Side-chain substitutions in a nanobody directed at a cyanobacterial DUF1822 protein

The target was a DUF1822 domain-containing protein from Cyanobacteriota, possibly a single domain of it: MSAVIELSQTNSAGVLAIDLIDLLRAVPEEEHKLVWAILDLEASGDISEVWEAGIVDLETQISSSPIILNWQDLVKLANLFDQVINLTLVACLNAADIPAVDFDITNSACELAFELVDSTVWRIFARREDTLDAFVKPQLQSAA

The starting nanobody, numbered sequentially along its chain, was: EVQLVESGGGLVQAGGSLRLSCVASGITLKGSIMAWYRQPPGNERDWVATIQYKFTVYADSVKGRFTVSRDNAKNTLYLQMNSLEPEDTATYYCWDRRADIWGQGTLVTVSS

In silico complex, binder last:
Amino acid sequence: MSAVIELSQTNSAGVLAIDLIDLLRAVPEEEHKLVWAILDLEASGDISEVWEAGIVDLETQISSSPIILNWQDLVKLANLFDQVINLTLVACLNAADIPAVDFDITNSACELAFELVDSTVWRIFARREDTLDAFVKPQLQSAA
Amino acid sequence: EVQLVESGGGLVQAGGSLRLSCVASGITLKGSIMAWYRQPPGNERDWVATIQYKFTVYADSVKGRFTVSRDNAKNTLYLQMNSLEPEDTATYYCWDRRADIWGQGTLVTVSS
């Protein structure tokens, strides 16, 4: 069973309260080993530690092809962003399951998918309902 | 004509090493998502490892023992397999996402 949830809560400054690193922290450890890929990205930050040519080049390459990342590089990248405006991120059982860049998050062969739209709302798909439950509760709480 | 050709398979004792090659012709490998898969005798094809640029992802069963790499000048994908186990016995295939093609496979047999 699969579902999509939306997270749009803002903080006291009026900006989206949950960023990418918060979502990654909620991902169950068994999902870290999946094939993670970015399909769309509009962001800022000094990401040279992960992608030497910088954010503009990374965005350009993503427009031509998904970019795969192992978990450690994905977490590092997430910590290097100053702001993410748009993002499509998927996690699949194998490389052949990575969808085309124009895929629909609600109709995906992947185990997990995350979509950020215009810095306003996260849409999260998880194939397993217990995985999806991880995103409903702890990310919105002030205390663990 | 777009082709992927694997080589380097053979018989090796447990604990040994092999390096597989996948030579591409008719397509440039730079920037493409490529992967190694394997099919054990009588079983379905399983994903082994994926590479794009410097980024690599491995199946748990091979992590720490196998290394995927690429030589863009030779248009060749490699799989270095160390600490081989009998469970690694399979036909190994390379796959390229850009062309959506598979090689013919190379057989690896690991004896105990």

Every structure and effect on binding described here came from a predictive model, and none was measured.

The first variant carried F55H in the binder's CDR2, where Phe55 lay against the target's Val50, Trp51, Ile68, Leu69 and Asp73. In the predictions, this appeared to compromise binding severely. The model could not place the variant reliably, and the starting design was kept. Histidine is smaller and more polar than phenylalanine, which may have weakened a largely hydrophobic contact in this particular design.

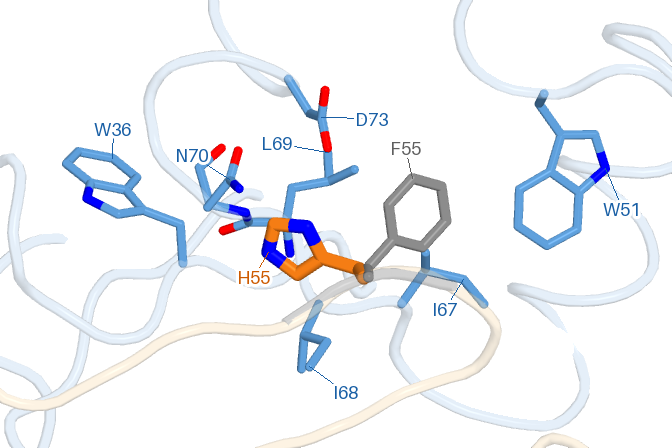
F55H, laid onto the earlier pose near target Trp51, Ile68 and Leu69, with the old side chain gray, the new one orange and target residues blue. Only one of the repeated predictions is pictured each time, with dashes for its possible hydrogen bonds; only those that persist from model to model count as bonds in the text.

The next variant combined T50S and Y53W in CDR2. Thr50 had touched the target's Ile68 and Ala95, while Tyr53 met Trp51 and Ile67 and hydrogen-bonded to Gln61. This variant was predicted to bind better than the start and became the working design. Ser50 only grazed its neighbors, and Trp53 retained just the contact with Trp51. The larger ring may have suited that aromatic partner, although neither substitution was tested alone.

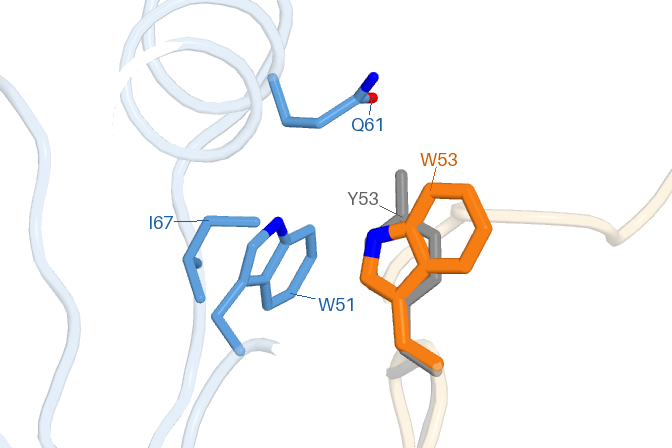
Y53W beside target Trp51, Gln61 and Ile67.

Q52E and W53L followed. The binder's Gln52 had rested on target Ile67 and Ile68, hydrogen-bonding to Ser65 and the backbone of Pro66 and Ile68, while Trp53 touched Trp51. Predicted binding fell sharply, and no dependable complex emerged. Glutamate lacks glutamine's hydrogen-bond donor and leucine lacks an aromatic face, so either could have been responsible.

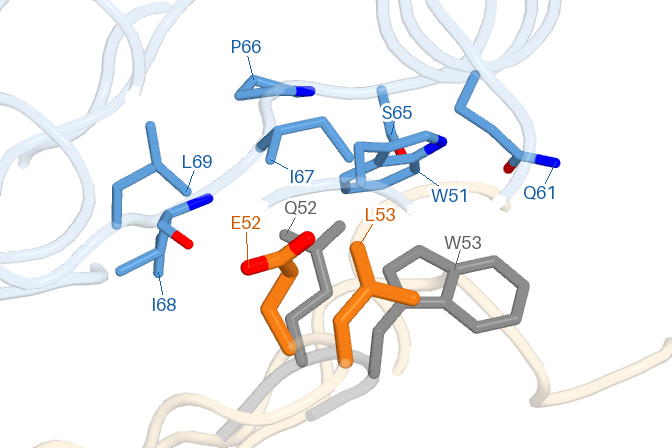
Q52E and W53L with target Trp51 and the stretch from Ser65 to Leu69.

S50I replaced the binder serine that scarcely reached target Ile68 and Ala95. With it, the nanobody ranked above the working design in predicted binding, and the substitution was carried forward. Ile50 contacted both residues and also Val35, probably filling a hydrophobic space that serine left open. The binder's Trp47 gained a hydrogen bond to the target's Leu93 backbone, while its Tyr37 and Gln52 lost those to the Ala96 backbone and Ser65, respectively.

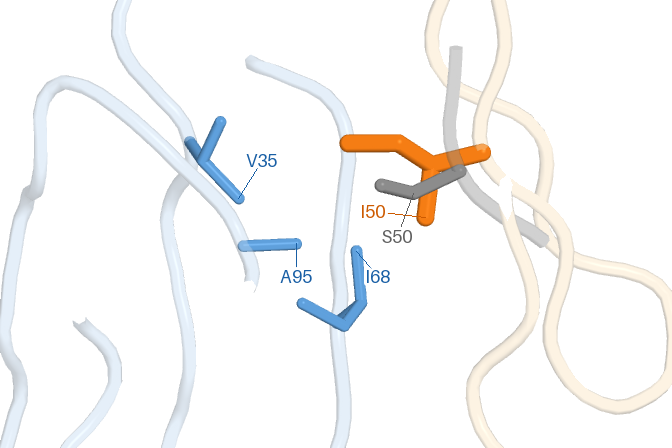
S50I among target Val35, Ile68 and Ala95.

I50D was then paired with T56I, changing that isoleucine and a CDR2 threonine whose backbone hydrogen-bonded to target Asn70. The model expected greatly diminished binding and gave no trustworthy arrangement. Burying a carboxylate among nonpolar side chains was a plausible cause, though T56I may have contributed.

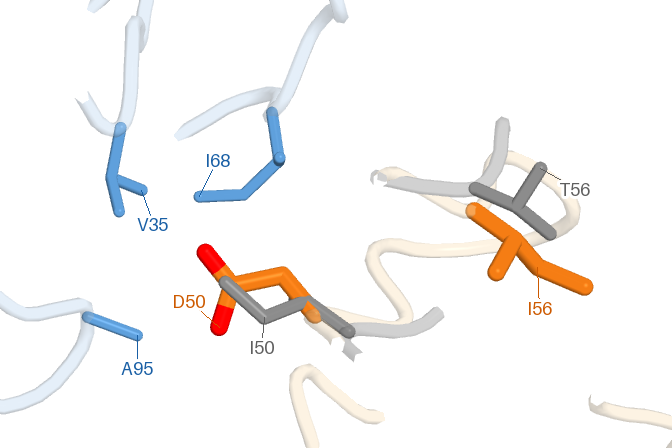
I50D and T56I, laid onto the earlier pose, with target Val35, Ile68 and Ala95.

Another variant joined I50F, at the same site, to R97K in CDR3. Arg97 had lain against target Pro66 and Ile98, hydrogen-bonding to the backbone of Ile98 and Pro99. The pair appeared to weaken predicted binding greatly, leaving the binder's position uncertain. Phenylalanine may have crowded its site, or lysine may have reproduced arginine's hydrogen bonds poorly.

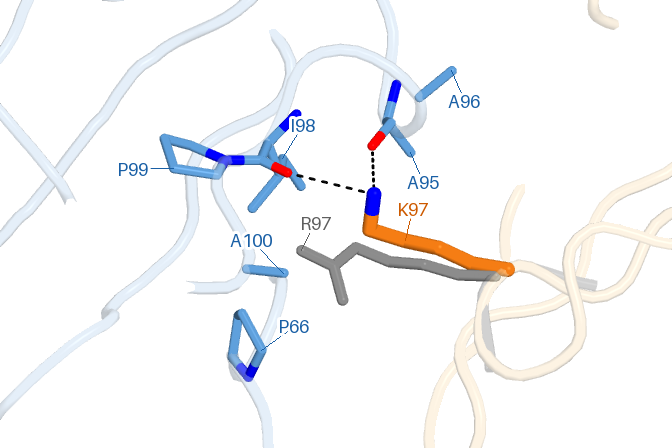
R97K near target Pro66, Ile98 and Pro99.

I50R alone again altered the binder residue facing target Val35, Ile68 and Ala95. It was predicted to bind far worse than the working design, with no credible docking. This suggested that the hydrophobic patch could not accommodate a long, charged side chain.

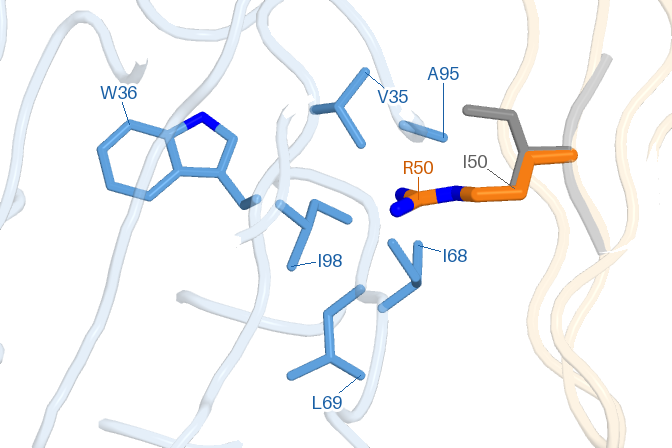
I50R, laid onto the earlier pose, near target Val35, Ile68 and Ala95.

I33L in CDR1 came with W95Y in CDR3. Ile33 had touched the target's Pro66 and Ile68, and Trp95 its Ala95 and Ala96. Modelled binding was much reduced, and the complex was not reliably defined. Both substitutions were conservative, which hinted that shape mattered as well as chemical class at one or both positions.

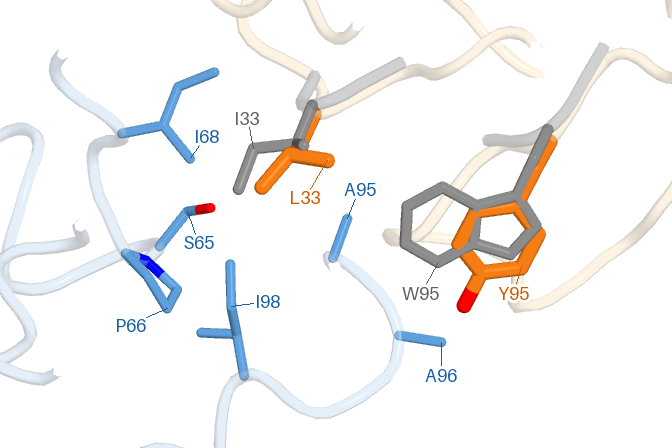
I33L and W95Y with target Pro66, Ile68, Ala95 and Ala96.

F55P and R97H were introduced next. The binder's Phe55 now contacted target Val50, Trp51, Ile67 and Leu69, while Arg97 held its contacts with Pro66, Ile98 and Pro99. The predictions placed this variant below the working design. Pro55 made no consistent contact, and His97 kept Pro66 and Ile98 and reached Ala100 but lost the hydrogen bond to Pro99. These losses seemingly outweighed gains elsewhere, including a salt bridge from binder Lys54 to target Asp73.

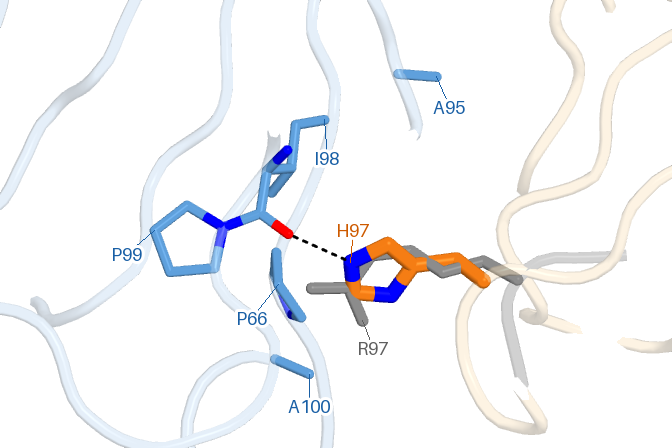
R97H beside target Pro66, Ile98, Pro99 and Ala100.

F55H was then made in the current working design, replacing the same phenylalanine beside target Val50, Trp51, Ile67 and Leu69. The model expected essentially unaltered binding, and Phe55 was retained. His55 kept these contacts apart from Ile67 and hydrogen-bonded to the Val50 backbone. The binder's Gln52 regained target Ser65, and its Lys54 formed a salt bridge with target Glu52. The contrast with the first variant suggested that tolerance of histidine depended on the residues at binder positions 50 and 53.

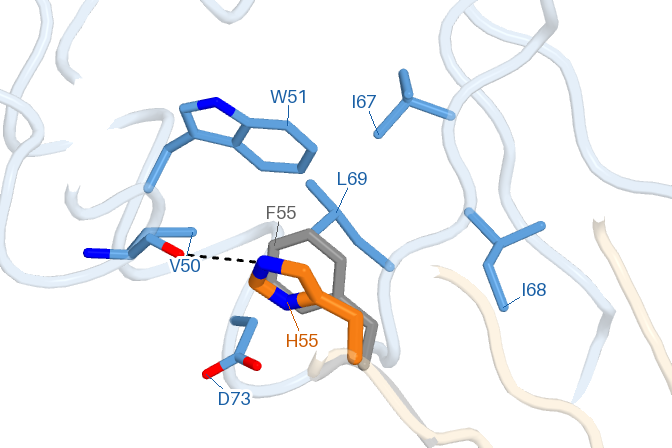
F55H with target Val50, Trp51, Ile67 and Leu69.

I33F enlarged the CDR1 residue resting on target Pro66 and Ile68. It appeared to impair predicted binding heavily. Phe33 kept Ile68 but exchanged Pro66 for Ala95, so the ring probably fitted this surface less well than isoleucine. Hydrogen bonds gained from binder Tyr37 and Gln52 to target Ala96 and Ser65 did not compensate.

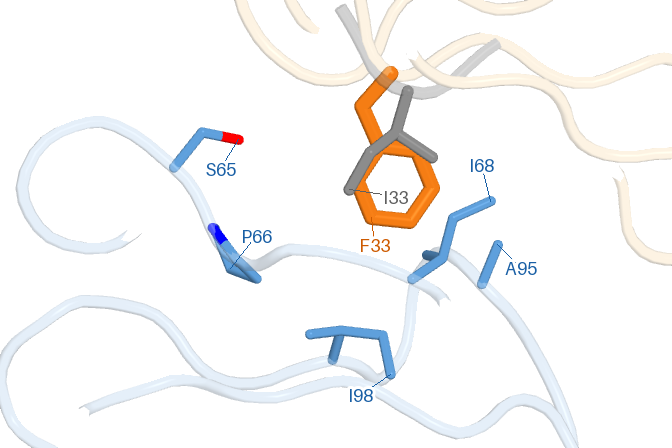
I33F near target Pro66, Ile68 and Ala95.

I33N and I50V together changed the binder isoleucines that flanked target Ile68. The variant was predicted to bind far worse than the working design and could not be positioned with confidence. A polar residue at one site and a shorter one at the other presumably left Ile68 poorly covered.

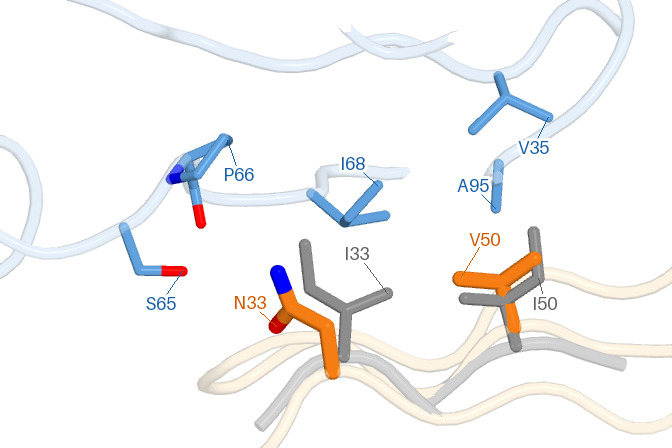
I33N and I50V, laid onto the earlier pose, around target Val35, Pro66 and Ile68.

F55L was combined with R97Y, replacing the binder phenylalanine next to target Val50, Trp51, Ile67 and Leu69 and the arginine next to Pro66, Ile98 and Pro99. Predicted binding improved, and this became the working design. Leu55 touched only Trp51 and Leu69, while Tyr97 preserved arginine's contacts, including the backbone hydrogen bonds. The binder's Gln52 bonded to target Ser65, its Lys54 paired with Glu52 and its Val57 reached Leu69, although its Ile50 lost Ala95. Tyrosine's ring may have suited the nonpolar Pro66 and Ile98, but the gain could not be assigned to either substitution.

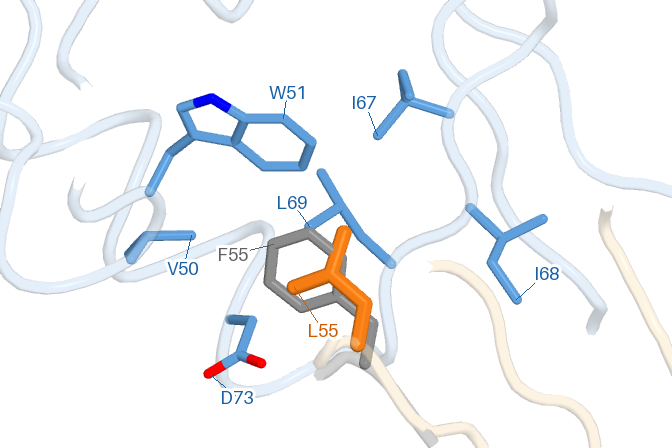
F55L with target Val50, Trp51, Ile67 and Leu69.

I50T and L55F restored two starting residues, where Ile50 had touched target Val35 and Ile68, and Leu55 had touched Trp51 and Leu69. This variant ranked below the working design in predicted binding. Phe55 recovered its broad original contacts, and Thr50 reached Ala95 but not Val35. Despite some gains elsewhere, the binder lost its hydrogen bonds to target Leu93 and Ser65 and its salt bridge to Glu52, which may explain the decline.

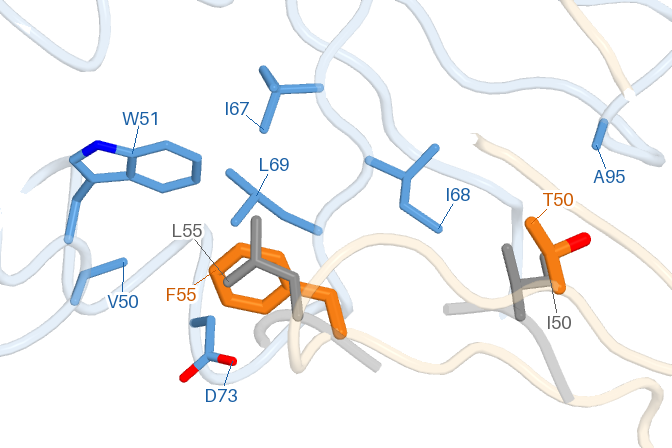
I50T and L55F with target Val50, Trp51, Ile68, Leu69 and Ala95.

I50V was next paired with I51P. The binder's Ile50 lay against target Val35 and Ile68, whereas Ile51 only brushed Ile68. The model expected much weaker binding and settled on no reliable complex. Proline may have distorted the CDR2 backbone, although the shorter valine could also have mattered.

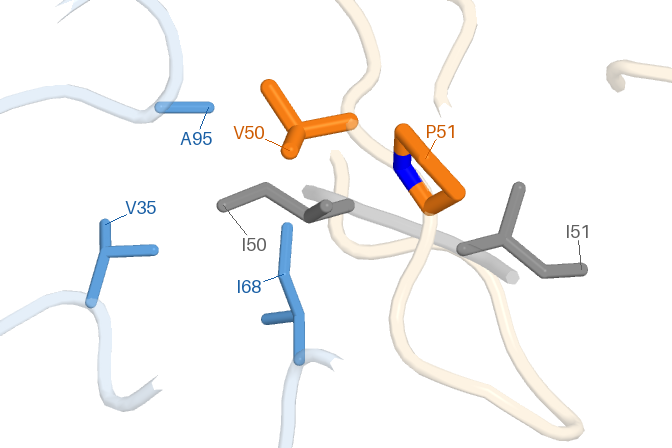
I50V and I51P near target Val35, Ile68 and Ala95.

V57A and Y97D changed a CDR2 valine touching target Leu69 and Asn70 and the CDR3 tyrosine engaging Pro66, Ile98 and Pro99. They appeared to damage predicted binding badly, and the docking was uncertain. Alanine offers less hydrophobic surface, and aspartate cannot donate hydrogen bonds to backbone carbonyls, so either change could have contributed.

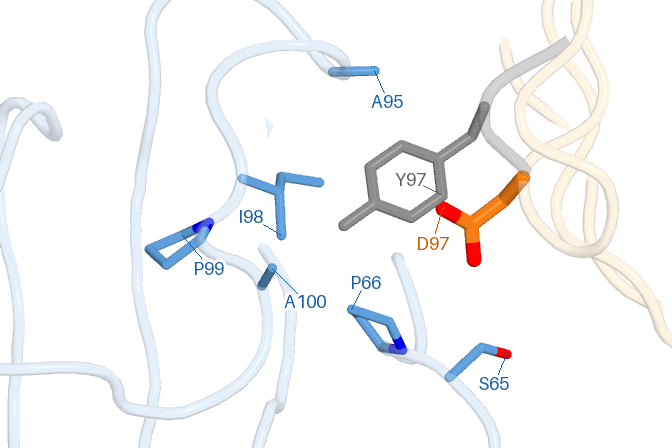
Y97D beside target Pro66, Ile98 and Pro99.

The best design overall was therefore the one produced by F55L and R97Y, differing from the start by T50I, Y53W, F55L and R97Y. It was predicted to bind far better than the starting nanobody, through a confidently modelled interface.

Its sequence was: EVQLVESGGGLVQAGGSLRLSCVASGITLKGSIMAWYRQPPGNERDWVAIIQWKLTVYADSVKGRFTVSRDNAKNTLYLQMNSLEPEDTATYYCWDYRADIWGQGTLVTVSS

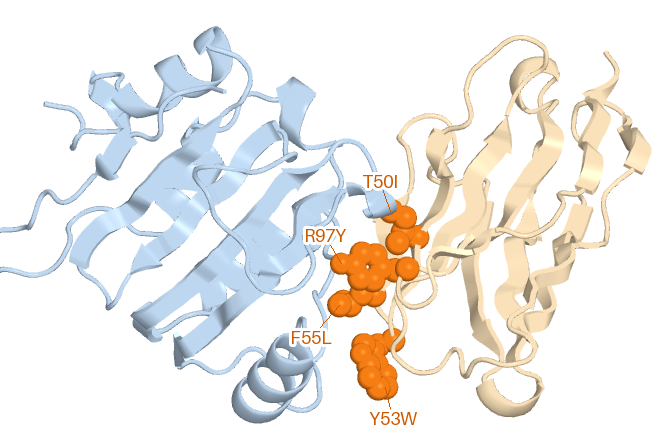
The final complex, with the target pale blue, the binder pale orange and side chains that differ from the start as orange spheres.

Taken together, the predictions favored close hydrophobic cover of the target's Val35, Pro66 and Ile68, supplied by isoleucines at binder positions 33 and 50. Around these, the preferred design placed Trp53 and Leu55 against target Trp51, Val57 against Leu69, and Trp95 against Ala95 and Ala96. It anchored the target backbone through Gln52 and through Tyr97, a long side chain offering both nonpolar surface and a hydrogen-bond donor, while framework Tyr37 and Trp47 engaged target Asn94. Several of these preferences rested only on paired substitutions. The clearest things to avoid were charge at binder position 50 and a bulky ring at position 33. Variants with an acidic residue at 52 or 97, or proline in CDR2, were also disfavored, while position 55 accepted histidine in only one of the backgrounds examined.